A phenylalanine sits in the loop near the C-terminus of the target, endoribonuclease YbeY from a Bdellovibrionales bacterium. It is an aromatic side chain on a surface otherwise rich in lysine. Beside it run helices that offer leucine, valine, threonine and glutamine, and a second loop that carries a histidine and a serine.

Target sequence: MKIEFINNSSVSIPKKYLQQSLKIFLKLLVKKRKDIDFKNLELSLVFLDPLAAKKINKKYRNKNYATDVLSFTSMPPALGELIMCPQVLKEQAKEQKHSFRTEVLYMTIHGILHLLGYEHENDAQKAKEMLSLQEELFTKTLQKLVFLK

The binder is a 94-residue minibinder that meets this surface mainly through four strands.

Starting design: LSKLVRRALDKLDKEVPVDNIRSAILELVILPSVTDQAVKDAANIVAKYFENGGNYGLDVVTDADLDGENLLAIFARKKSGEAVTVREAGKVND

Structure prediction before any mutation:
Amino acid sequence: MKIEFINNSSVSIPKKYLQQSLKIFLKLLVKKRKDIDFKNLELSLVFLDPLAAKKINKKYRNKNYATDVLSFTSMPPALGELIMCPQVLKEQAKEQKHSFRTEVLYMTIHGILHLLGYEHENDAQKAKEMLSLQEELFTKTLQKLVFLK
Amino acid sequence: LSKLVRRALDKLDKEVPVDNIRSAILELVILPSVTDQAVKDAANIVAKYFENGGNYGLDVVTDADLDGENLLAIFARKKSGEAVTVREAGKVND
């Protein structure tokens, strides 16, 4: 999968960290989804400031606030686009008591699963299954990235 | 910083016995004023806790924008595969 990074925000993005961690994540995801040919898929990660993110959230979700992530699917070869607001993610990282780069990774993994058709809003059983998979892949990615034993 | 680590590990121990942990990643987010010795002391507490347990890693991140508290998140997996997360905050004078 080819991943494009587009930072149109005032916040510095941990691009190198994300490239490394998402490479590990995708290797794990390929093992879970052997039915998908990830090689030819393309993904865009777009980072916007709160005002720009609020405008998109209002236009496409009819909500008047900046949200942490929006996902937009596309036709193959494009998997889709994830639009994230780093300022919101910084605040969420503090609330979750972990680093900004960890929050960005978590939300990127979440957004990728959404683009692959996993859902968490319309069915409590499917929401539980998505969350379980997300936590498994996230934790395994961190373990492979940061191993100090 | 050691009090923060002990509180977080106590919470983790209540959720899952250490011998039932397959792996854990601890992320410690600290103010720049935290000394290297304080980090070393905290790391030794983590190492001792996991000496008879599963694999672990400790990641230390410095953040000048913290609101006067150091942060610790523990992302653990049970041997069953189930995820367990613990989150704690601690003041500089812990």

In the starting design, strand 1 of the binder places S23, I25, E27 and V29 along target residues Q143, L142, S99 and H98. D59 on strand 2 forms a salt bridge with target R101, F75 on strand 3 packs among H98, T102, F138 and L142, and R87 on strand 4 reaches Q96, K97 and H98.

Each round mutates the reference, meaning the best design so far. Structures and outcomes alike are model predictions, not measurements, so real binding may differ.

### Round 1: E27G and D65E

Our calculations indicate that E27G together with D65E is neutral toward complex formation with the target, so the reference stays. In the reference, E27 on strand 1 hydrogen-bonds to S99, including its backbone, and to T102. G27 has no side chain to do this and only grazes K97. D65, in a loop, gives a backbone hydrogen bond to K94, and E65 holds no steady contact. The binder also settles in a different pose, and the listed contacts do not explain why the predicted binding holds up.

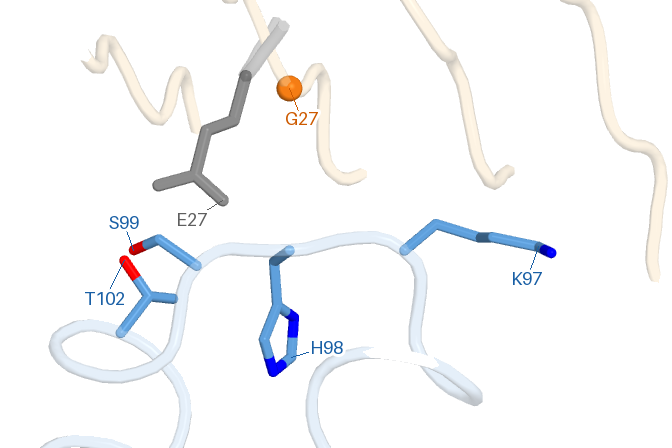
E27G close-up, with the old side chain in gray, the new one in orange and target residues K97, H98, S99 and T102 in blue. Throughout, dashed lines are the polar contacts of just the one model drawn; the discussion ignores those that don't recur across predictions.

### Round 2: N55M and R87L

With N55M and R87L in place, the binder appears to underperform the reference by a wide margin, on the model's prediction. The reference is unchanged. N55 on strand 2 packs against F147. R87 on strand 4 hydrogen-bonds to Q96, including its backbone, and to H98, while packing on Q96 and K97. The model finds no placement of the variant that it trusts. Leucine cannot make R87's polar contacts, which may contribute, but the two mutations are not separated here.

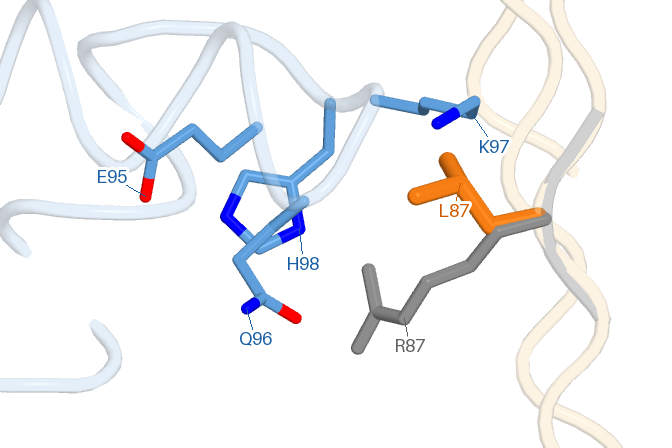
R87L laid onto the earlier design's pose, near target residues E95, Q96, K97 and H98.

### Round 3: D65R and R87P

By the model's reckoning, the variant with D65R and R87P is a far weaker binder than the reference, which is kept. D65 lies near K94 and bonds to it through the binder's backbone, and R87 has the Q96 and H98 contacts described above. Neither new residue can be assigned dependable contacts. Proline lacks arginine's hydrogen-bonding side chain, a likely handicap at this spot, although D65R could also be responsible.

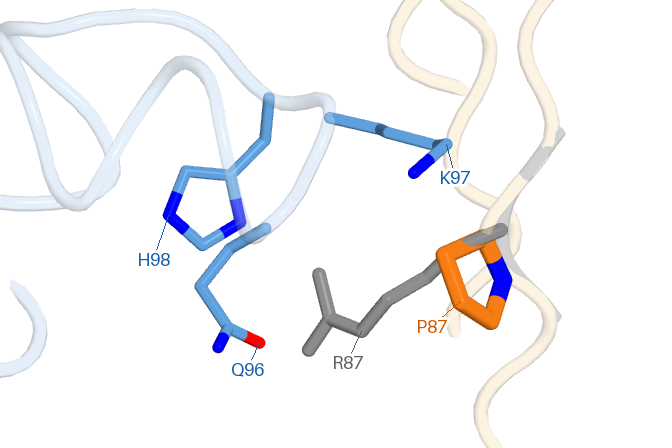
R87P laid onto the earlier design's pose, near target residues Q96, K97 and H98.

### Round 4: L58D and F75L

The variant with L58D and F75L binds the target far worse, probably, in this prediction, and the reference stands. L58 on strand 2 makes only a light contact with V146. F75 on strand 3 is much more engaged, packing on H98, T102, F138 and L142. The predicted complex loses its definition. Leucine is smaller than phenylalanine and has no ring, so it may fill this pocket less well, but the acidic D58 arrives at the same time and may matter too.

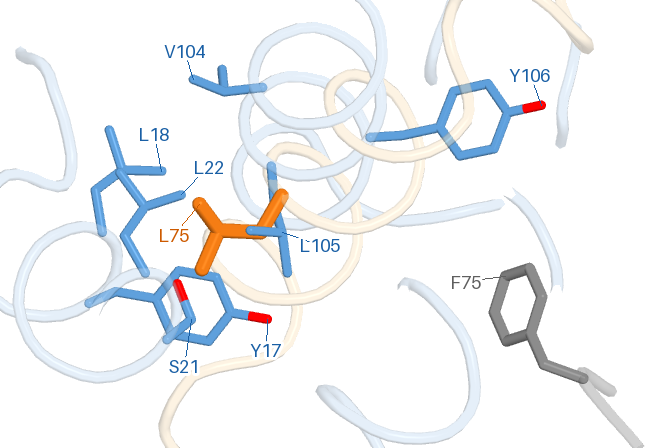
F75L laid onto the earlier design's pose, with target residues Y17, L18, S21, L22, V104, L105 and Y106 drawn.

### Round 5: S23D and G57Y

It is the variant with S23D and G57Y whose binding to the target is assessed here, and that binding is predicted to be on par with that of the reference, which remains in place. On strand 1, D23 keeps the hydrogen bond to Q143 that S23 makes and packs on it as well. On strand 2, G57 barely meets V146, whereas Y57 packs on V146 and F147. Elsewhere D67 gains a salt bridge with K94 but comes close to the like-charged E91, and V61 loses its packing on S99. These gains and losses may roughly cancel.

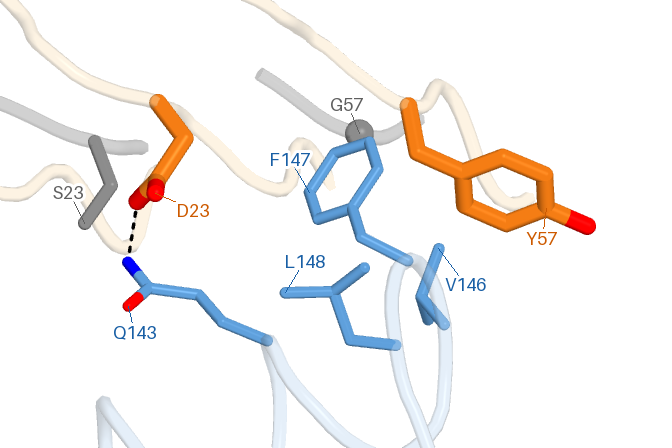
S23D and G57Y beside target residues Q143, V146, F147 and L148.

### Round 6: R87K and E88Q

Our calculations indicate that R87K with E88Q strongly disfavors complex formation with the target, and the reference carries on. Lysine keeps the positive charge of R87, yet the model cannot settle on a pose. Charge alone therefore seems insufficient at this strand 4 position, where arginine's hydrogen bonds to Q96 and H98 may matter. E88, its neighbor, has only slight contact with K97, but its change to glutamine cannot be ruled out as a cause.

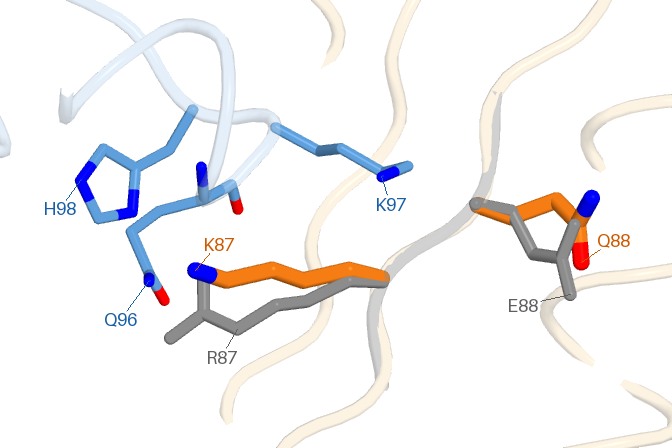
R87K and E88Q laid onto the earlier design's pose, near target residues Q96, K97 and H98.

### Round 7: S23Q and I25D

With S23Q and I25D in place, the binder appears to fall far short of the reference in predicted binding, so nothing is carried forward. S23 hydrogen-bonds to Q143, and its neighbor on strand 1, I25, packs on L142 and Q143. No reliable interface is predicted for the variant. Aspartate puts a charge where a greasy side chain met leucine, a plausible reason for the loss, though S23Q is present too.

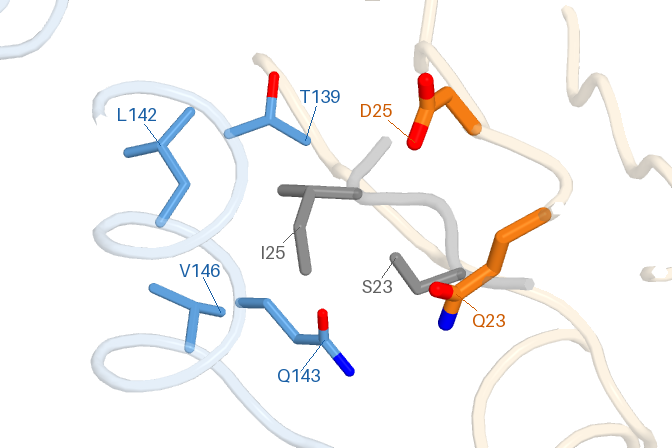
S23Q and I25D laid onto the earlier design's pose, near target residues T139, L142, Q143 and V146.

### Round 8: G54D and R77Y

By the model's reckoning, the variant with G54D and R77Y is about as good a binder as the reference, which is retained. G54, in a loop, has no steady contact, and D54 merely brushes F147. R77 on strand 3 packs on T139 but lies close to K140, which has the same charge. Y77 removes that charge and packs on E136 and K140, and D67 gains a salt bridge with K94. Why these changes bring no predicted net gain is not clear from the contacts.

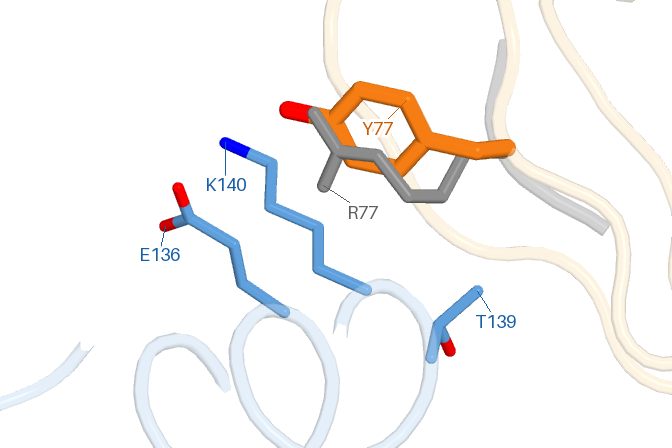
R77Y beside target residues E136, T139 and K140.

### Round 9: E27S and L58K

The variant with E27S and L58K binds the target far worse, probably, as modelled, and the reference holds. E27 loses its carboxylate, the group that bonds with S99 and T102, while L58, at the edge of V146, becomes a charged lysine. The model has no trustworthy arrangement for either residue. Serine is shorter than glutamate and may not reach the same partners, but this pair does not show how the damage is shared.

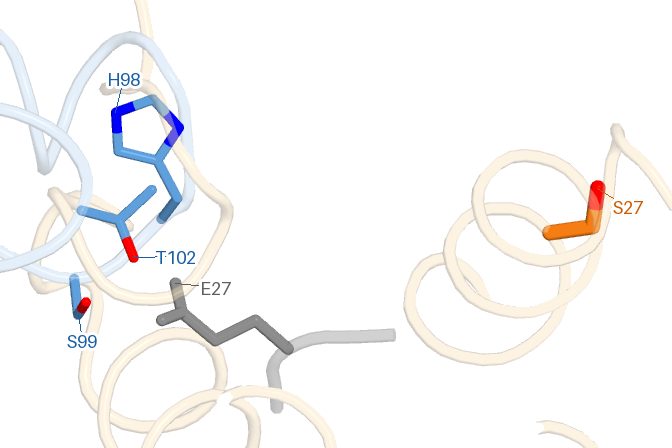
E27S laid onto the earlier design's pose, near target residues H98, S99 and T102.

### Round 10: E27S

It is the E27S variant, now without L58K, whose binding to the target is assessed here, and that binding is predicted to be weaker than that of the reference, which stays. The loss is plain but smaller than in round 9, so L58K may have added to the harm there. The pose is again uncertain. Losing glutamate's longer, charged side chain is a reasonable suspect, although the neutral result for E27G with D65E, in a shifted pose, warns against a simple rule.

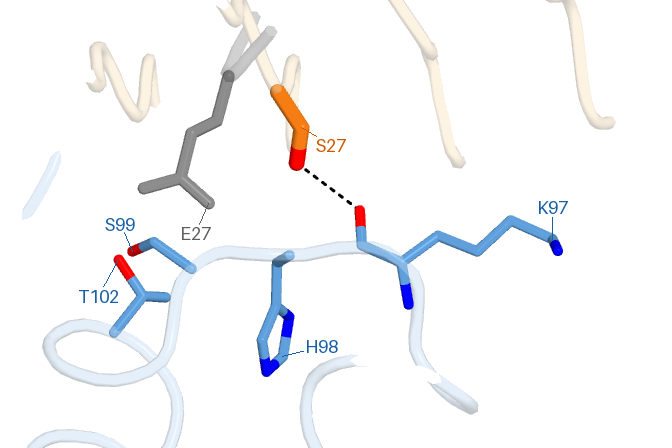
E27S beside target residues K97, H98, S99 and T102.

### Round 11: I25L and L71F

Our calculations indicate that I25L with L71F favors complex formation with the target, and both mutations enter the reference. On strand 1, I25 packs on L142 and Q143, while L25 packs on L142 and V146. On strand 3, L71 packs on K97, and the larger F71 covers both K94 and K97. Broader nonpolar contact may underlie the predicted gain, but the mutations are not tested apart.

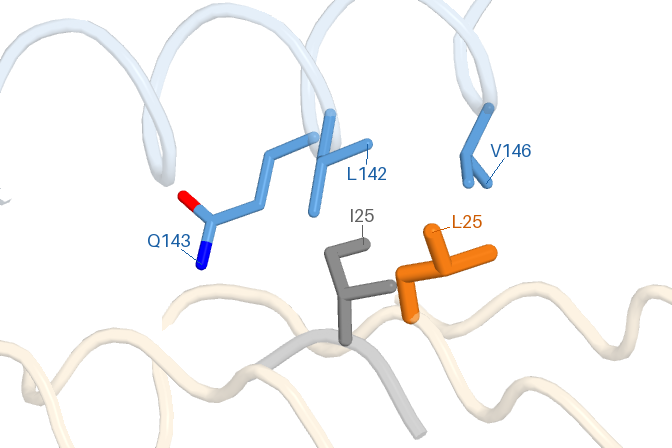
I25L beside target residues L142, Q143 and V146.

### Round 12: A83S

With A83S in place, the binder appears to match the reference in predicted binding, and the reference is not replaced. A83 on strand 4 packs on T139, whereas S83 only lightly touches E135 and T139. The two side chains are similar in size, which may be why so little changes.

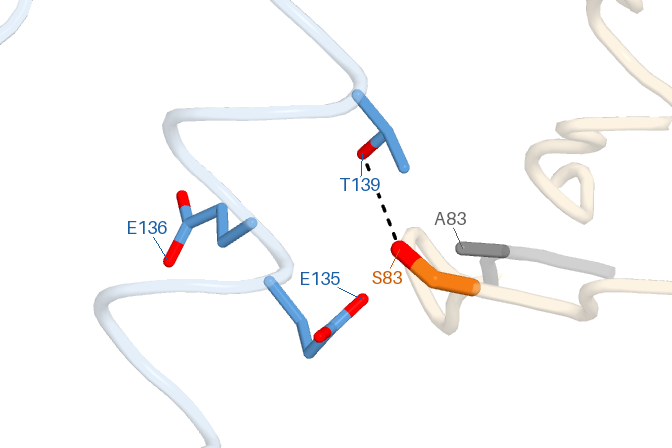
A83S beside target residues E135, E136 and T139.

### Round 13: R77I

By the model's reckoning, the R77I variant is a far stronger binder than the reference, and I77 is carried forward. R77 packs on K140 and Q143 with its positive charge close to that of K140. I77 packs on T139 and K140 without that conflict, and D59 now also packs on V146. Charge relief alone is not a full account, since R77Y with G54D removes the same charge without a predicted gain. A compact aliphatic side chain may simply suit this spot better than a ring.

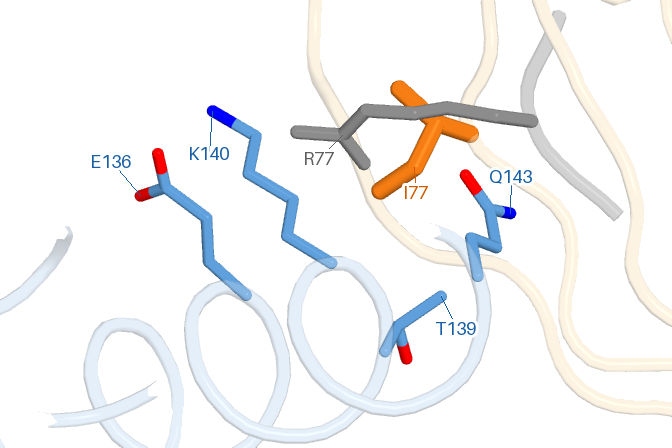
R77I beside target residues E136, T139, K140 and Q143.

### Round 14: A73F

The A73F variant binds the target far worse, probably, in the model's view, and the reference is untouched. A73 on strand 3 makes slight contact with K97 and H98. With F73 the predicted complex is no longer well defined. Phenylalanine is much larger than alanine, and there may be no room for it this close to the target.

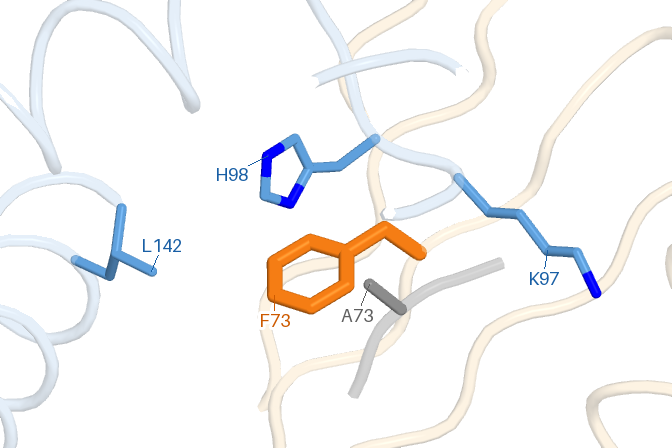
A73F beside target residues K97, H98 and L142.

### Round 15: N55K and A83V

It is the variant with N55K and A83V whose binding to the target is assessed here, and that binding is predicted to be stronger than that of the reference, so both mutations are kept. N55 only skims F147, while K55 packs on F147 and K149. On strand 4, A83 packs on E135, and the bulkier V83 packs on T139. I77 also gains packing on Q143. Added nonpolar contact may help, but the pair leaves the credit undivided.

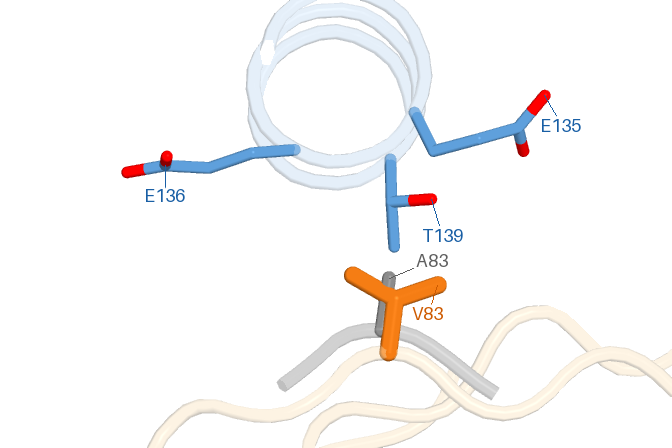
A83V beside target residues E135, E136 and T139.

### Round 16: K55M

Our calculations indicate that K55M is neutral toward complex formation with the target, and the reference keeps K55. Where K55 packs on F147 and K149, M55 packs on L148 and K149. Both side chains are long and flexible, so packing may count for more here than lysine's charge.

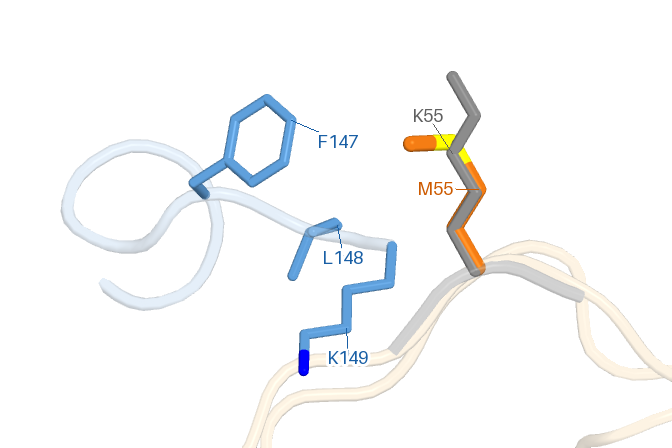
K55M beside target residues F147, L148 and K149.

### Round 17: F71M

With F71M in place, the binder appears to match the reference in predicted binding, and F71 is retained. M71 still packs on K94 and K97. F75 gains packing on H98, and R87 gains a hydrogen bond to Q96. A sizable nonpolar side chain may be enough at this position, with or without a ring.

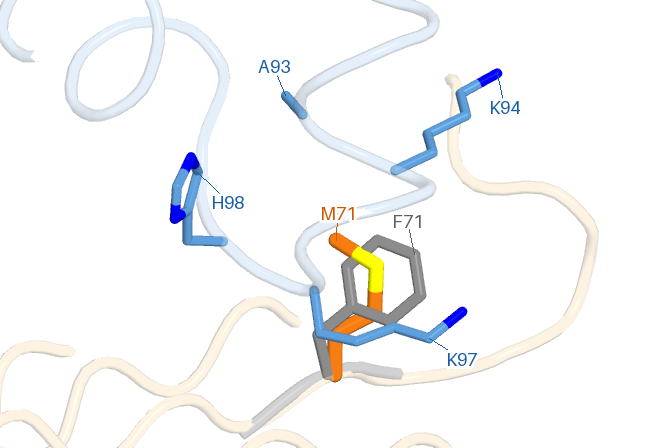
F71M beside target residues A93, K94, K97 and H98.

### Final design

The overall best is the design from round 15, which carries I25L, L71F, R77I, N55K and A83V. It is predicted to bind far better than the starting design, through a confidently modelled interface.

Final design: LSKLVRRALDKLDKEVPVDNIRSALLELVILPSVTDQAVKDAANIVAKYFENGGKYGLDVVTDADLDGENFLAIFAIKKSGEVVTVREAGKVND

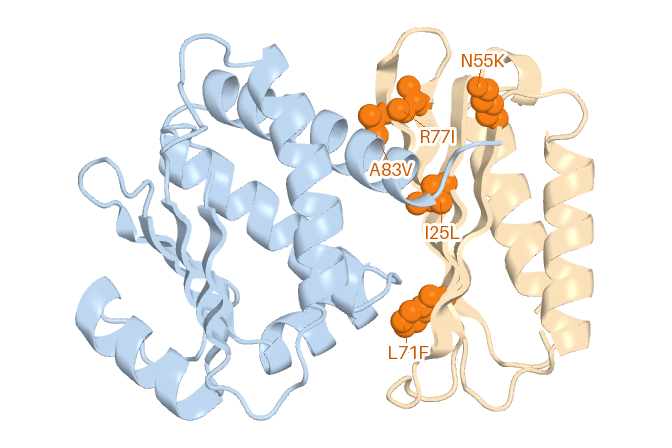
The whole final complex, with the target in pale blue, the binder in pale orange and the side chains that differ from the start as orange spheres.

### What this target wants from a binder

The predictions favor a nonpolar core flanked by well-placed polar groups. Position 25 favors an aliphatic side chain against L142 and V146, and the one variant with aspartate there fares badly. Position 75 holds phenylalanine against F138 and L142, and its only replacement, leucine, fails alongside L58D. Position 77 favors isoleucine over arginine next to K140 and T139. Position 71 accepts phenylalanine or methionine over K94 and K97, and position 55 accepts lysine or methionine near the C-terminal loop. Valine at 83 belongs to a favorable pair, though its own share is unknown.

Among the polar positions, R87 looks hardest to replace: leucine, proline and lysine all accompany large predicted losses, each time with a second mutation. Glutamate at 27 is favored over serine for S99 and T102, with the glycine result leaving some doubt. D59 and D67, never mutated here, pair with R101 and K94 in the final model, which suits a lysine-rich surface.

The predictions advise against bulk at position 73, and against a positive charge beside K140. They also give reason for caution about charged residues at 58, where both variants tried fare badly in company with other mutations.